Mutating a minibinder against the phage gp6-like head-tail connector protein

Target sequence: MLFTLTPVDLVEGYGEGILSLADAKAHLRVDADYFDDDDLIRLLRDAAIDAVEKYANVRLDFTEGMQARFEGFGHGMRMGVGPEATVAVTSISYVDSAGEVASVDAGGWRLDVLGRVIPAVGASWPSTYGPVTVTFNAGYTDANRPPALVQAARFMLAHLYAQREAVLVGTISGELPYGFRFHCDRYRMPVI

Starting binder: SYRLMMQKDKNGRLIIIVFIFDDDDDNGIDHIYLFIFEVDLDDDFEVEIDVDDDDTPTVRVHQ

Every structure and outcome here comes from a prediction, and none was measured in an experiment.

1. Y33A left computed binding about where it was. The tyrosine, on the binder's third strand, had lain against target loop residues I172, S173 and G174, whereas alanine only grazed I172. Binder F35 picked up target G170 and T171, which may have compensated. The ring seemed dispensable, but the starting design remained the parent.

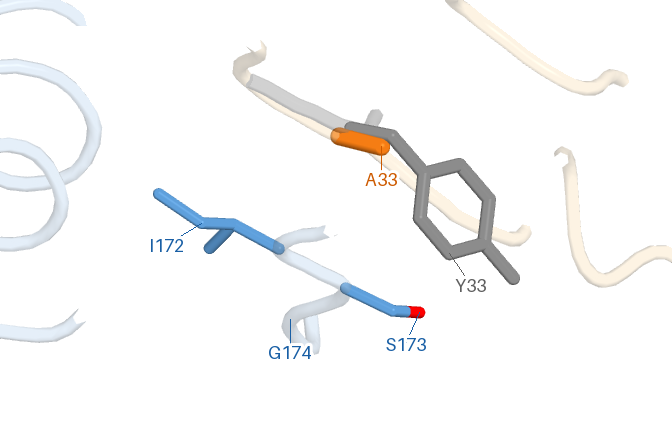
Y33A beside target I172, S173 and G174, with the old side chain in gray, the new one in orange and target residues in blue. Only one of the repeated predictions is pictured each time, with dashes for its possible hydrogen bonds; the text counts only contacts that most of the models share.

2. Y2D+D26N+I32V+L34F made the modelled interaction far weaker and was dropped. In the parent, binder Y2 had packed against target M1 and F3, I32 against target M156 and L176, and L34 against target Q163 and R164; D26 was peripheral. The mutant could not be placed reliably, so disrupted packing was only a plausible cause, and no single mutation could be blamed.

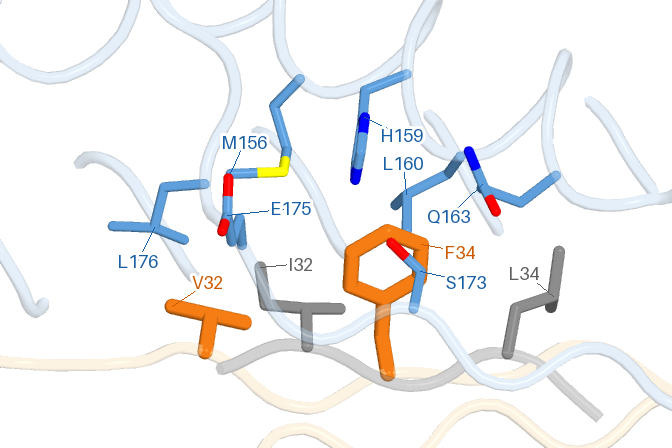
L34F and I32V laid onto the parent's pose, near target M156, L160, Q163 and L176.

3. With L4Y, computed binding went up, and the mutant became the parent. Leucine on the binder's first strand had touched only target L5. Tyrosine extended across target L5, T6 and P7, and its backbone hydrogen-bonded to those of target T6 and V8, while binder Y2 paired with target T4 and T6. The broad ring probably helped the two strands settle side by side, as in a shared β-sheet.

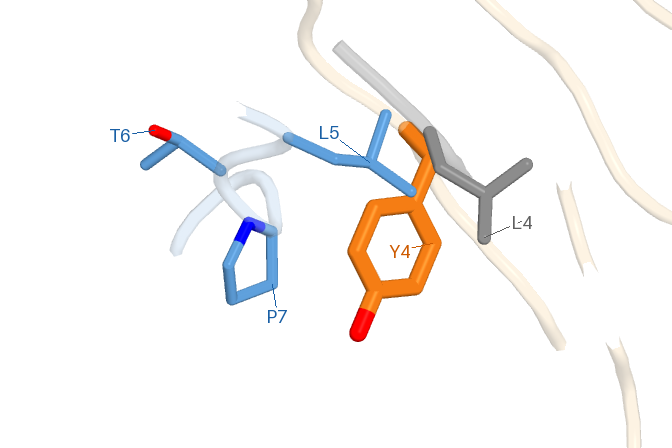
L4Y alongside target L5, T6 and P7.

4. R13F+N27I+H31N came out far behind in the prediction and was discarded. Binder R13 had formed a salt bridge with target D37 and a hydrogen bond to the backbone of target D36, neither of which a phenylalanine side chain can supply. Binder N27 had rested on target N57 and V191, and H31 on target G174. With no dependable model of the complex, the responsibility could not be divided.

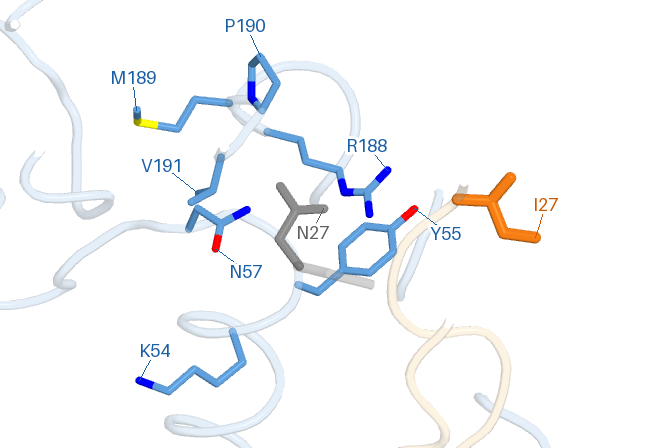
N27I superposed on the parent's pose, near target K54, N57, R188 and V191.

5. S1G+D26P+G28E strengthened the modelled interaction, and all three mutations were kept. Glycine in the binder's loop had hardly reached target Y55 and R188; glutamate packed against Y55 and formed salt bridges with target R181 and R188. Binder G1 and P26 made no lasting contact. An acid meeting these arginines was the likeliest explanation, although proline may also have stiffened the loop.

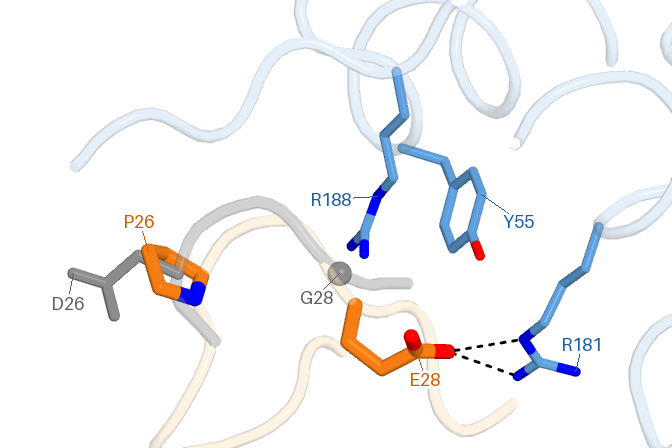
G28E and D26P with target Y55, R181 and R188.

6. E28P sent computed binding down, so the glutamate stayed. Proline only brushed target K54 and R188, giving up the packing on target Y55 and the salt bridges to the arginines. The surrounding loop changed its hydrogen bonds, and binder D25 lost its own bridge to target R188. This supported a role for the charge, though proline also constrains the backbone.

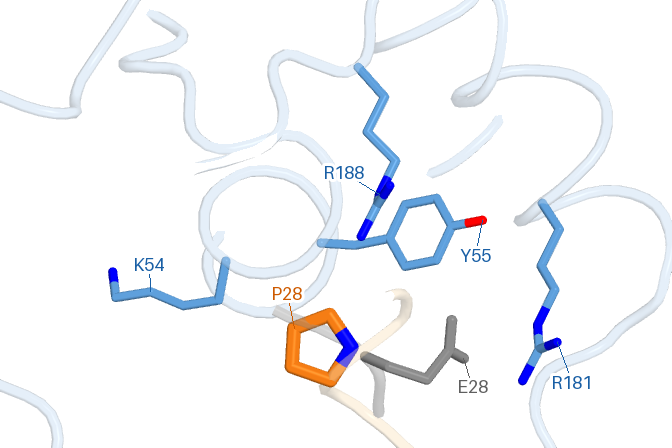
E28P near target K54, Y55, R181 and R188.

7. For K10F+I29V+F35L+V51S, the modelled interaction got much weaker, and the parent stood. Binder I29 had packed against target A51 and L176, and F35 against target G170 and T171. The backbone of binder K10 had hydrogen-bonded to target D39, while V51 had no stable partner. Shortening the isoleucine might have loosened a hydrophobic contact, but the mutant's placement was too uncertain to tell.

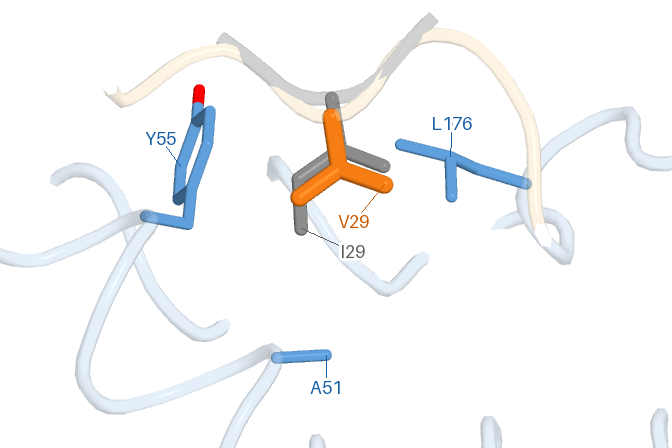
I29V beside target A51, Y55 and L176.

8. I17V came out ahead in the prediction and was carried forward. Isoleucine on the binder's second strand had contacted target helix residues L43, L44 and A47; valine kept only A47. Elsewhere, binder N27 gained target V191 and E28 lost its packing on target Y55. These contacts did not explain the gain, though a smaller branched residue may have let the sheet sit more comfortably.

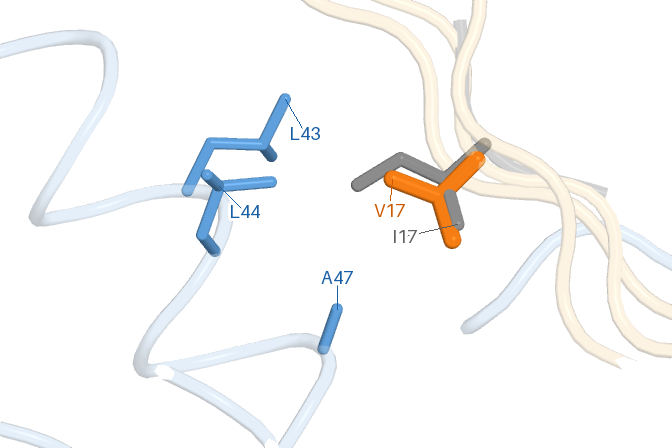
I17V facing target L43, L44 and A47.

9. Computed binding fell sharply with F21M+N27T+F35L+V51A, which was not kept. Binder F21 had packed against target K54, and V51 against target F3; both replacements made only glancing contact. Threonine at 27 still hydrogen-bonded to target R188 but lacked the asparagine's bond to the backbone of target K54. Binder position 35 was marginal before and after. Several small losses may have added up.

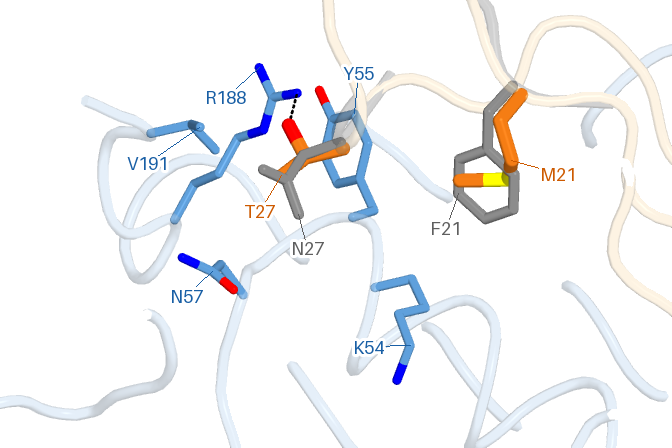
N27T and F21M with target K54, Y55, N57, R188 and V191.

10. M5L+F19I+D30L+H31A raised computed binding and gave the next parent. Leucine at binder position 5 kept methionine's contacts with target V8, L10, L43, D46 and A47. Isoleucine at 19 touched target D50 in place of the phenylalanine's V8, A47 and A51. Binder positions 30 and 31 stayed by target G174, while I29 gained target F180 and I32 gained target L160. Smaller side chains may have allowed closer seating, but no mutation was tested alone.

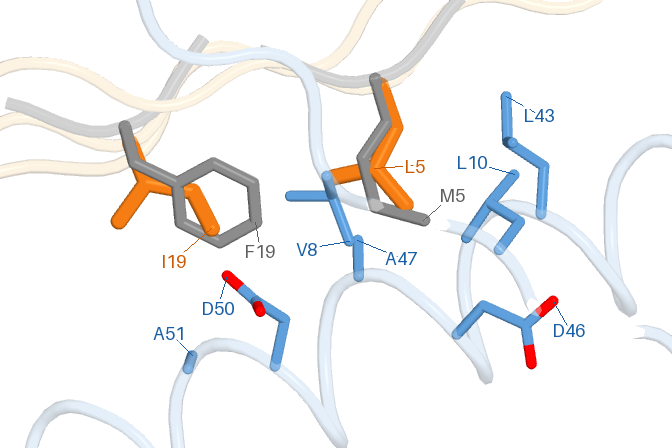
M5L and F19I against target V8, L10, L43, D46, A47, D50 and A51.

11. The modelled interaction got weaker with L30V+F35M+D52E, and the mutant was set aside. Binder F35 had packed against target I172, whereas methionine merely skimmed target V167. Binder positions 30 and 52 had little contact before or after. Losing the ring was a reasonable suspect, although the hydrogen bond from binder R13 to target D36 also disappeared.

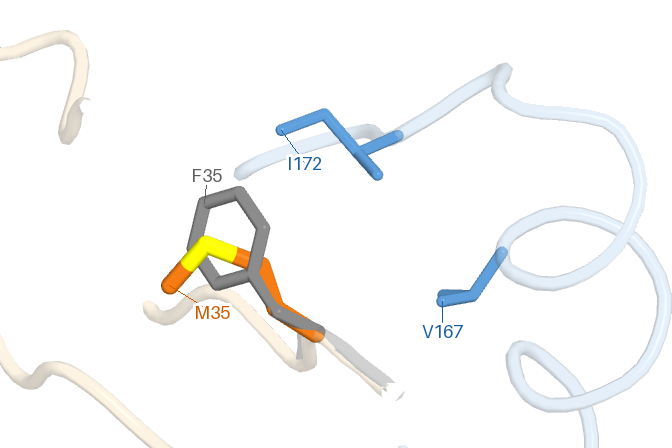
F35M near target V167 and I172.

12. M6H came out behind the parent in the prediction and was not adopted. Methionine had only grazed target L43, and histidine did little more with L43 and P7. The main change lay nearby, where binder Y2 lost its backbone pairing with target T4 and T6, and Y4 its pairing with T6. Histidine apparently disturbed the alignment of the first strand.

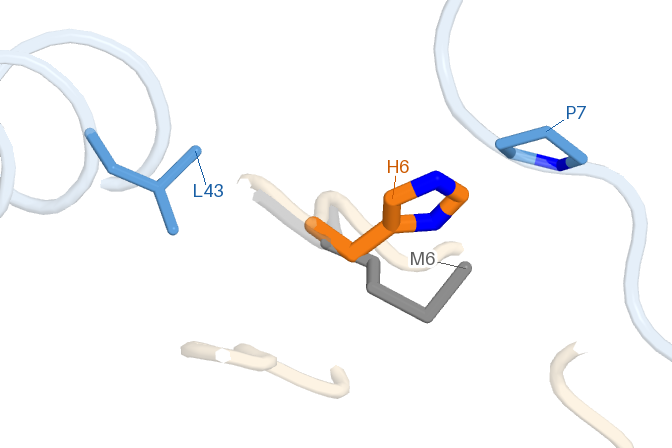
M6H beside target P7 and L43.

13. E28A+I36A+P57S lowered computed binding steeply, leaving the parent in place. Alanine at binder position 28 could not form the salt bridges to target R181 and R188. Binder I36 had packed against target helix residues R164, V167 and L168, which alanine largely vacated, and position 57 lost a faint contact with target I172. The binder also shifted on the target, perhaps because it had lost both a charged and a hydrophobic anchor.

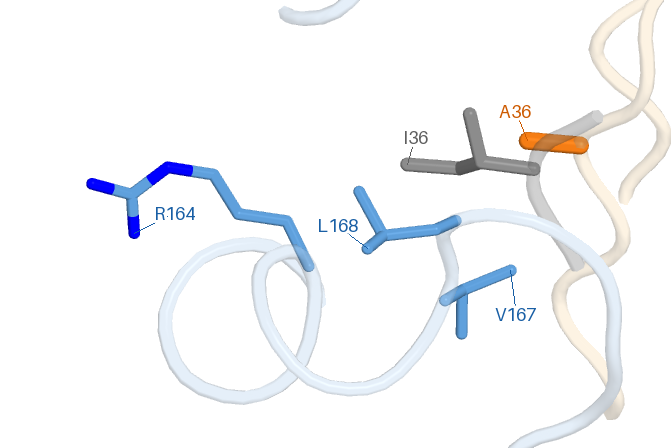
I36A opposite target R164, V167 and L168.

14. D9N weakened the modelled interaction and was dropped. Both residues packed against target D39, and removing an acid beside another acid might have been expected to help. However, the binder's adjoining turn lost its hydrogen bonds, from K10 to target D39 and from N11 and R13 to the backbone of target D36. Aspartate often organizes turns and may have done so here.

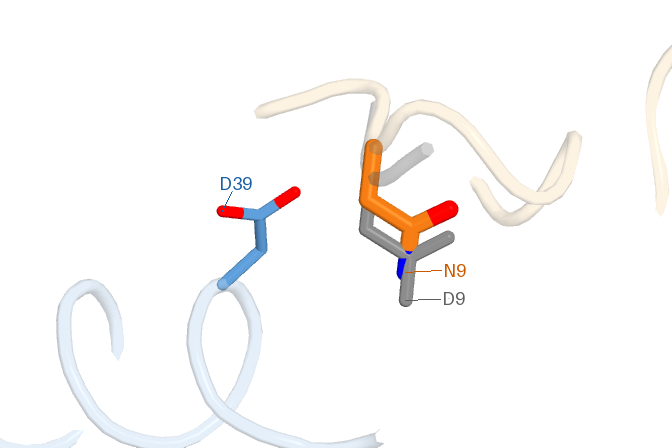
D9N next to target D39.

15. R3E+R13P+Y33T+L34F finished far behind in the prediction and was discarded. Reversing the charge at binder position 3 traded a salt bridge with target D50 for one with target K54, but put an acid beside D50. Proline at 13 abandoned target D36 and D37, and threonine at 33 kept only light contacts. Binder F34 newly reached target L40 and L44, yet the first strand lost much of its backbone pairing. The individual effects could not be separated.

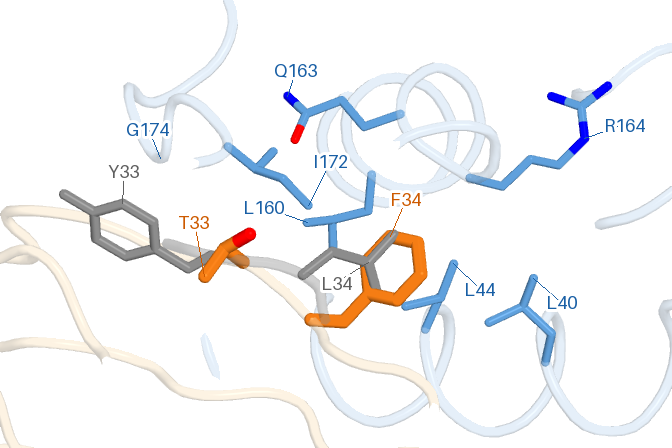
L34F and Y33T among target L40, L44, L160, Q163, R164, I172 and G174.

The best design was mutant 10, carrying S1G+L4Y+M5L+I17V+F19I+D26P+G28E+D30L+H31A. Its computed binding was far above that of the start, and its interface was predicted with confidence.

Final binder: GYRYLMQKDKNGRLIIVVIIFDDDDPNEILAIYLFIFEVDLDDDFEVEIDVDDDDTPTVRVHQ

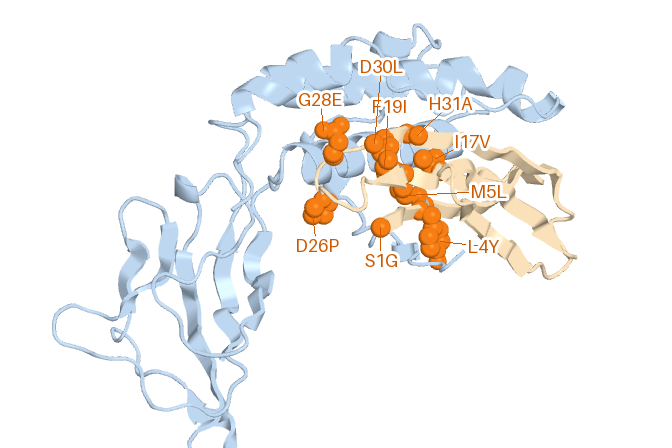
The final complex, with the target in pale blue, the binder in pale orange and side chains that differ from the start as orange spheres.

For this target, the predictions favored a binder whose first strand paired with the backbone of target T4, T6 and V8, with tyrosine at binder position 4 lying over target L5 to P7. Facing the target helix around L43 and A47, they favored moderate aliphatic side chains: binder L5, I15, V17 and I19, of which only the valine was tested alone. Binder I29, I32, L34 and I36 supplied hydrophobic packing along target L176, F180, M156, L160, V167 and L168, while binder F21 and F35 rested on target K54 and I172.

The favored charges complemented the target: glutamate at binder position 28 for target R181 and R188, R13 for target D37, and R3 for target D50. The single mutations to avoid were E28P, M6H and D9N, the last two apparently because they upset their neighbors' hydrogen bonds. Replacing binder R13, N27 or F35, shortening I29 or I36, and enlarging L34 also accompanied weaker predicted binding, though only in combinations. More contact was not reliably better in the predictions, since the ring of binder Y33 could go without cost and the smaller residue was preferred at position 17.